User: The target is a bacterial DUF4019 domain-containing protein: MNEHDGQVDEARAAAEAWLAWVDRGDAHEAWRRASELFRRMVSEEKWRESLERAQLPVGRAVSRTFRSGTYTTELPGAPDGEYVVLEYATTFERKRNGVETVTMQREADGEWRLSGYYIR

The starting design is a 63-residue minibinder: MTQKEKILEYVRSQGFEVLSTEVEPADPDDPELKKLTVKTDEGYLIFNYKEDEGSVLVVNEPL

Predicted structure:
């Protein structure tokens, strides 16, 4: 049993709540609920554009299976802090074997918030 | 290590092959904010960063 399993579970719950906004196509709420760092470095307009470009070839998520979560305080390129990198096996409308990687950052209020997202 | 170098370390750690990179301003109103586009064997990864504040991965774009 990993000593950070509780933190991974909390970050996973937050990530899945966040992904629900993405699944509904609500780029505004997904951005508003991201970490302060993310919101400071990425405008809502740029977020919406980037998400649209990422989603266009694959479509909406149809089903999603959690694969792993990795707690780390040493995430290259990120400021000092606590992070969980989550991986999901995701079937999209036009891609059966997609992978979603969601990076969650623990903020000063103790909540886990989105600091990275990509589809491969 | 520069911020770009740290980002590339992350990208390689995730199993991507880095093919090329491009850096450009991310926002004309914030000259310190940079956009790094990393072309990989599986698509483009887009990061916004500042040398003194770190980076975030925005989203990927397909090839």

Where do they meet?

Expert: The binder's fourth strand runs across the target's strand residues Y117 to I119 and nearby helices, including a hydrophobic patch at L37, F38 and M41. Its first helix rests on the target loop around P76 and G77. All structures and outcomes here are computed predictions, untested by experiment.

User: What does N48L do in the binder's third strand?

Expert: N48L is inferior to the starting design by the score. Leucine still touches target M41 and adds V42, but cannot make asparagine's hydrogen bond to the M41 backbone. That bond seems worth more than the added packing.

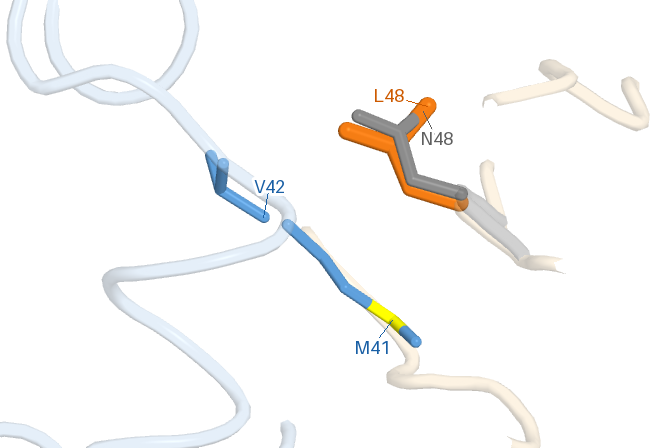
N48L beside target M41 and V42, with the old side chain gray, the new one orange and target residues blue. The close-ups each come from a single predicted structure, whose polar contacts are dashed; a bond that most other predictions lack is treated as absent in the text.

User: And G54I, in the fourth strand?

Expert: By the score, G54I is far inferior. Glycine only grazes the target, whereas isoleucine presses against its G77 and A78. Neighboring binder S55 loses its hydrogen bonds to G77, suggesting that the bulk displaces the strand.

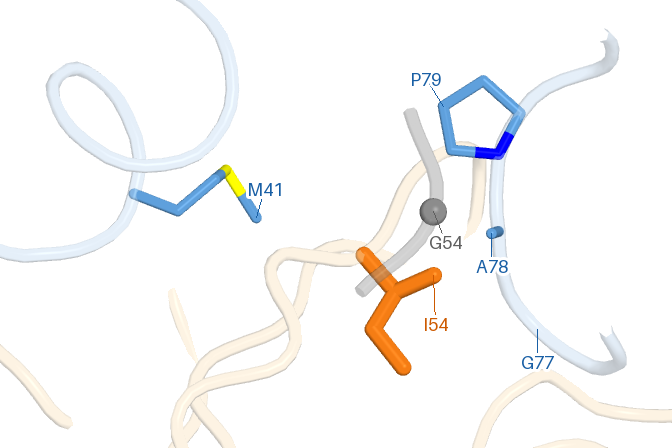
G54I with target M41, G77, A78 and P79.

User: What about F16I, in the loop after the first helix?

Expert: This variant is far inferior by the score. Phenylalanine lies against target Y118 and R120, which isoleucine hardly reaches. Binder Q14 also loses its hydrogen bonds to both, so the ring may support the surrounding polar contacts.

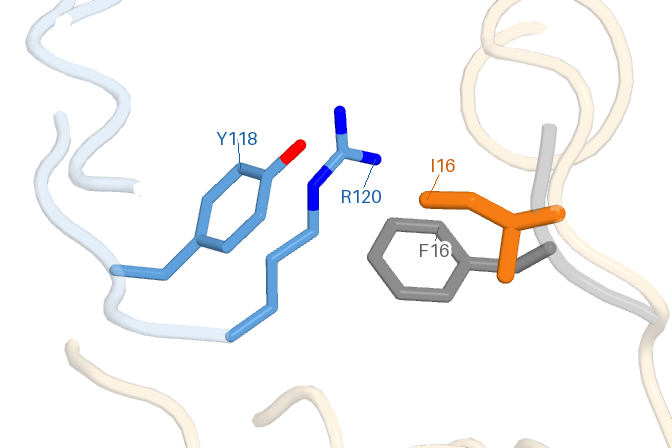
F16I with target Y118 and R120.

User: How does L45H fare in the third strand?

Expert: The score rates L45H far inferior. Leucine rests on target Y118, and a polar ring may suit that spot poorly. The histidine variant's placement is too uncertain for its contacts to explain the result.

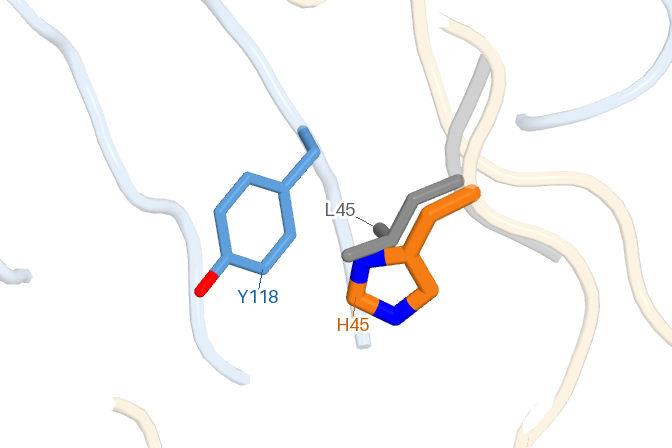
L45H with target Y118.

User: And V59I, in the fourth strand?

Expert: V59I is about level by the score, so the starting design remains the incumbent. The larger side chain keeps valine's contacts with target S50, A54 and Y117 but drops W47, with no evident net benefit.

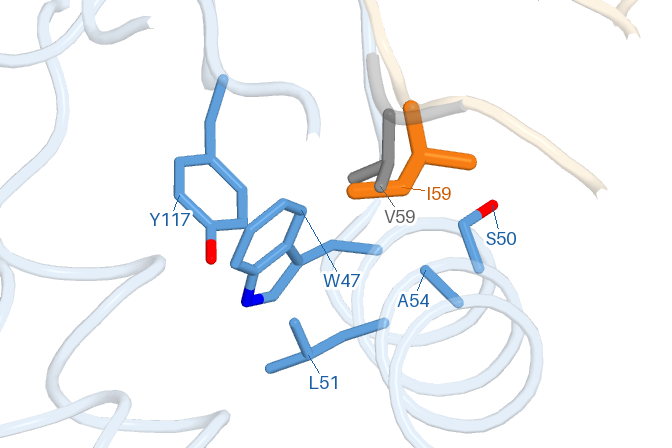
V59I with target W47, S50, L51, A54 and Y117.

User: What happens with L57N on the same strand?

Expert: L57N is far superior by the score and becomes the incumbent. Leucine leans on target Y118, while asparagine sits against G116 and hydrogen-bonds to the Y117 backbone. Satisfying a backbone group on the target strand probably outweighs the lost packing, which includes that of binder V59 on target W47 and A54.

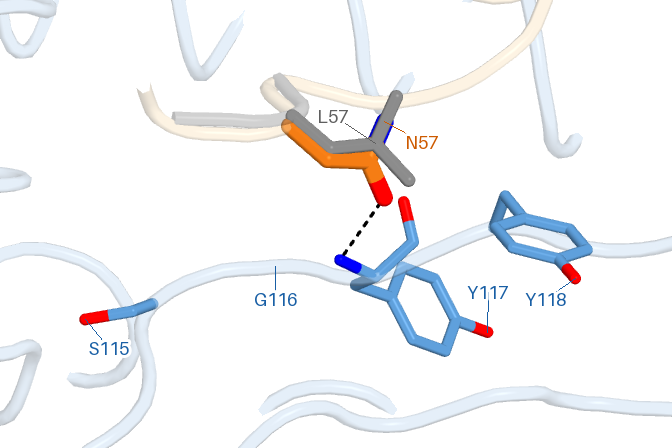
L57N with target S115, G116, Y117 and Y118.

User: With L57N carried forward, what does K6Q do in the first helix?

Expert: K6Q is inferior to the incumbent by the score. Lysine's packing against target G77 gives way to a hydrogen bond with that residue's backbone. The new bond apparently does not make up for lysine's long chain or charge.

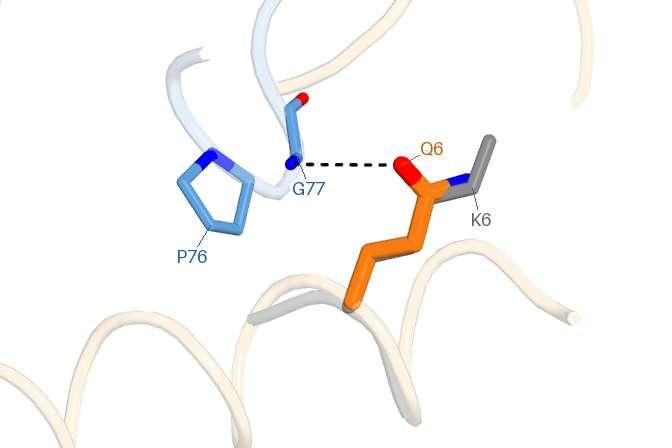
K6Q with target P76 and G77.

User: And E53Q, in the fourth strand?

Expert: The score is essentially unchanged, and E53Q is not kept. A salt bridge to target R40 becomes a hydrogen bond, suggesting that a neutral polar partner serves this arginine about as well.

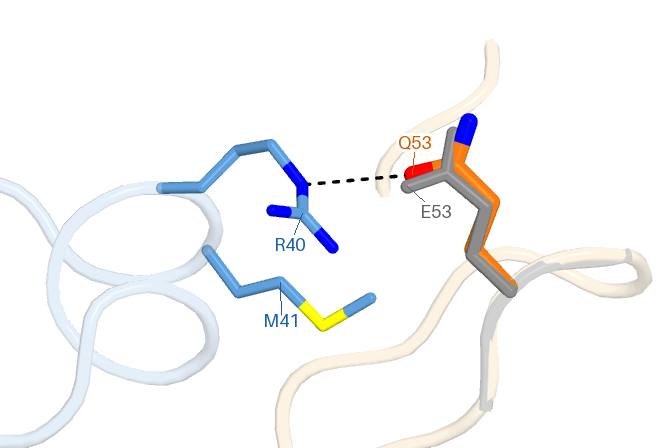
E53Q with target R40 and M41.

User: How about S55I, two residues along?

Expert: S55I comes out far inferior by the score. Serine hydrogen-bonds to the backbone of target G77 through both its own backbone and its hydroxyl. Isoleucine merely touches G77, which likely leaves the strand less firmly tied to that loop.

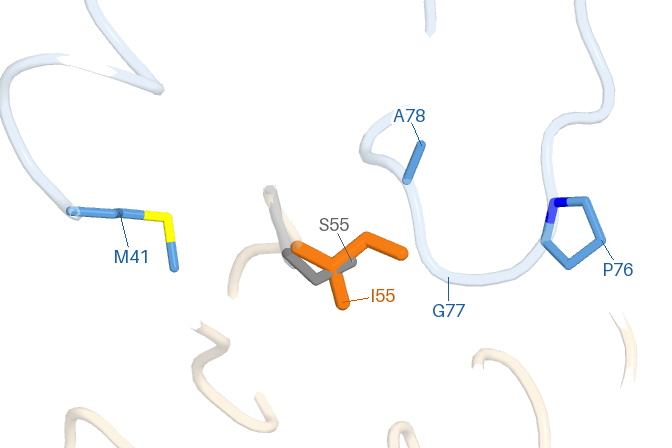
S55I with target M41, P76, G77 and A78.

User: What does G54N do?

Expert: It is far inferior by the score. Like glycine, asparagine only brushes the target, and binder K50 loses contact with target M41. The contacts explain little here, but the position may need glycine's small size or backbone freedom.

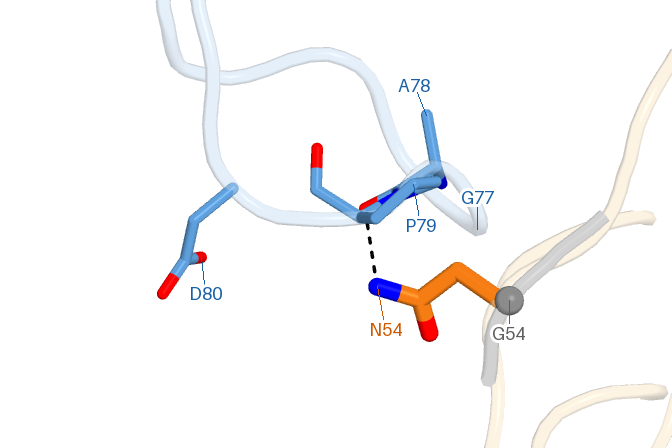
G54N with target G77, A78, P79 and D80.

User: And V56S, also in the fourth strand?

Expert: By the score, this mutation is far inferior. Valine fits against target L37, F38 and M41. Serine gives up L37 and gains a hydrogen bond to the target's S115 backbone, probably a poor trade in so hydrophobic a patch.

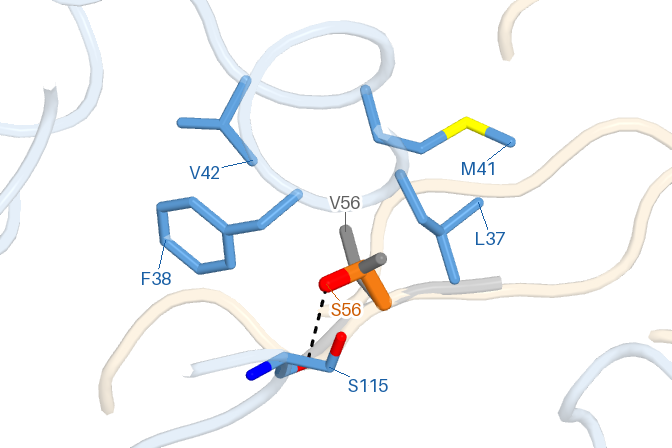
V56S with target L37, F38, M41, V42 and S115.

User: What about G54A?

Expert: G54A is far inferior to the incumbent by the score. Its methyl group adds packing against target A78 and P79, while binder K50 again loses target M41. With small, polar and bulky replacements all costly, glycine itself appears to matter.

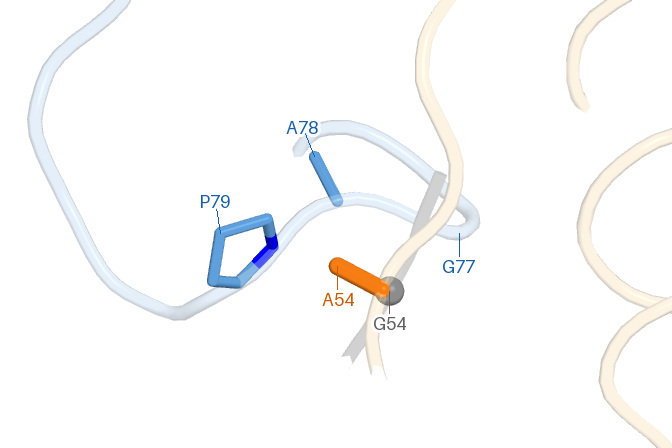
G54A with target G77, A78 and P79.

User: How does N60V fare, late in the fourth strand?

Expert: The score marks N60V as far inferior. Asparagine touches target Y118 and I119 and hydrogen-bonds to the I119 backbone. Valine keeps only the Y118 contact, and the missing bond is a likely cause.

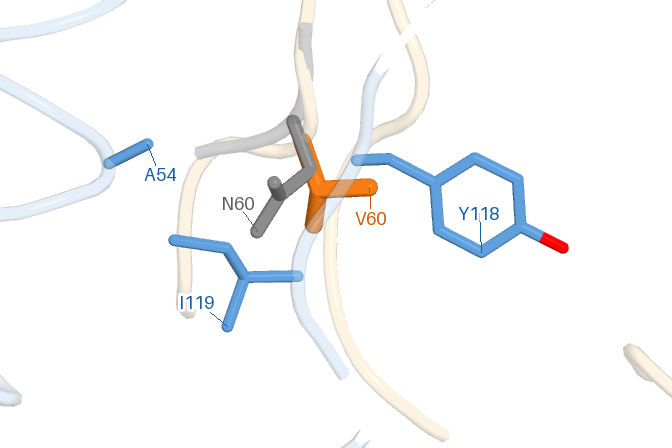
N60V with target A54, Y118 and I119.

User: And F16V, back in the binder's loop?

Expert: F16V is far inferior by the score. Valine makes no lasting contact in place of the ring's packing on target Y118 and R120, and binder Q14 again loses its bonds to both. Short, branched side chains seem unable to fill this space.

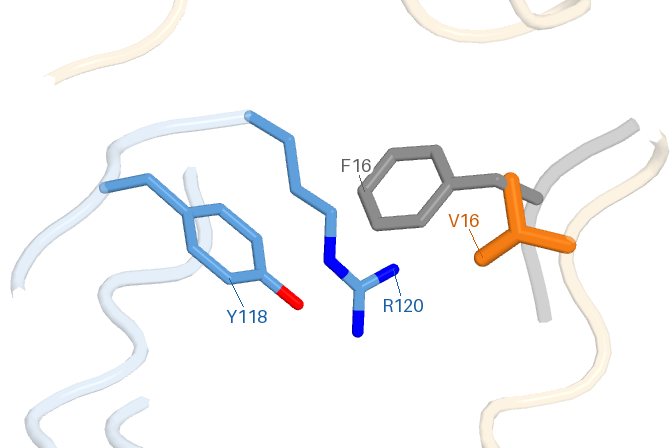
F16V with target Y118 and R120.

User: What happens with V59T?

Expert: V59T is superior by the score and joins L57N in the incumbent. In the L57N design, valine touches only target S50. Threonine keeps that contact, regains target W47 and hydrogen-bonds to the S50 backbone. It plausibly benefits from offering the helix a hydroxyl while retaining valine's shape.

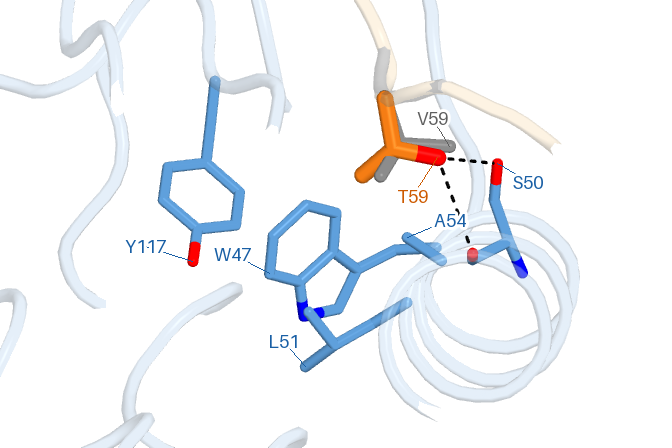
V59T with target W47, S50, L51, A54 and Y117.

User: With both mutations in place, what does L45T do?

Expert: This variant is far inferior by the score. Threonine loses leucine's hold on target Y118, and binder N57 loses its bond to the target's Y117 backbone. Together with L45H, this suggests that leucine's hydrophobic bulk helps seat the binder on the target strand.

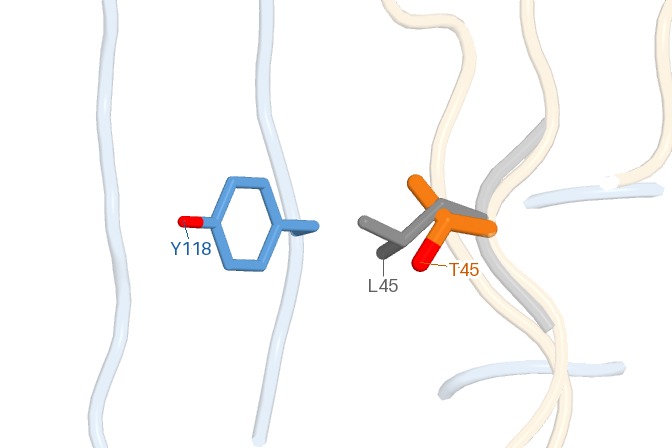
L45T with target Y118.

User: And N60S?

Expert: N60S roughly ties by the score, so the incumbent stays. Serine loses asparagine's packing on target A54 and I119 but keeps the Y118 contact and the I119 backbone bond. The contrast with valine points to that bond as the important feature.

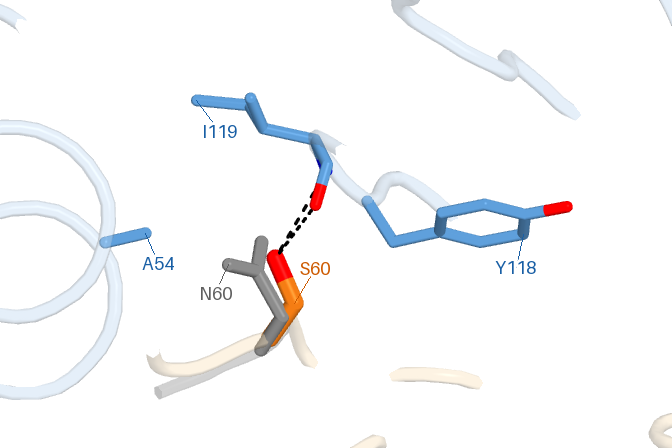
N60S with target A54, Y118 and I119.

User: What about K6I?

Expert: By the score, K6I is inferior. Packing shifts from target G77 to P76, while binder Q3 loses its hold on G77 and binder E9 on P76. Since glutamine also falls short, lysine's reach or charge may suit this position.

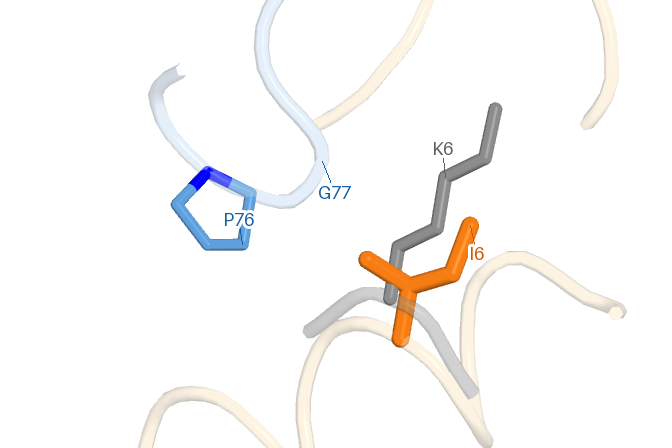
K6I with target P76 and G77.

User: Which design is best overall?

Expert: The design carrying L57N and V59T, which is far superior to the start by the score and has a confidently predicted interface: MTQKEKILEYVRSQGFEVLSTEVEPADPDDPELKKLTVKTDEGYLIFNYKEDEGSVNVTNEPL

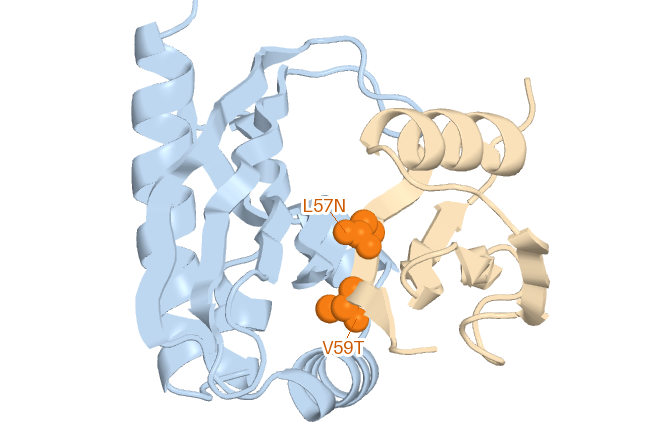
The whole final complex, with the target pale blue, the binder pale orange and the L57N and V59T side chains as orange spheres.

User: What does this target want from a binder?

Expert: The predictions favor a fourth strand whose compact polar side chains reach the target's backbone: binder S55 to target G77, N57 to Y117, T59 to S50, and asparagine or serine at 60 to I119. They also favor hydrophobic support, with binder V56 on the target's L37, F38 and M41 patch, L45 on Y118, and the F16 ring on Y118 and R120. Lysine is preferred at binder position 6, while either glutamate or glutamine at 53 can partner target R40.

They disfavor replacing binder G54, shrinking F16, making L45 or V56 polar, and swapping the hydrogen-bonding side chains at 48, 55 or 60 for hydrophobic ones. A new hydrogen bond is not enough in itself, as K6Q and V56S show: it is expected to help only where it is worth more than what the old side chain provides.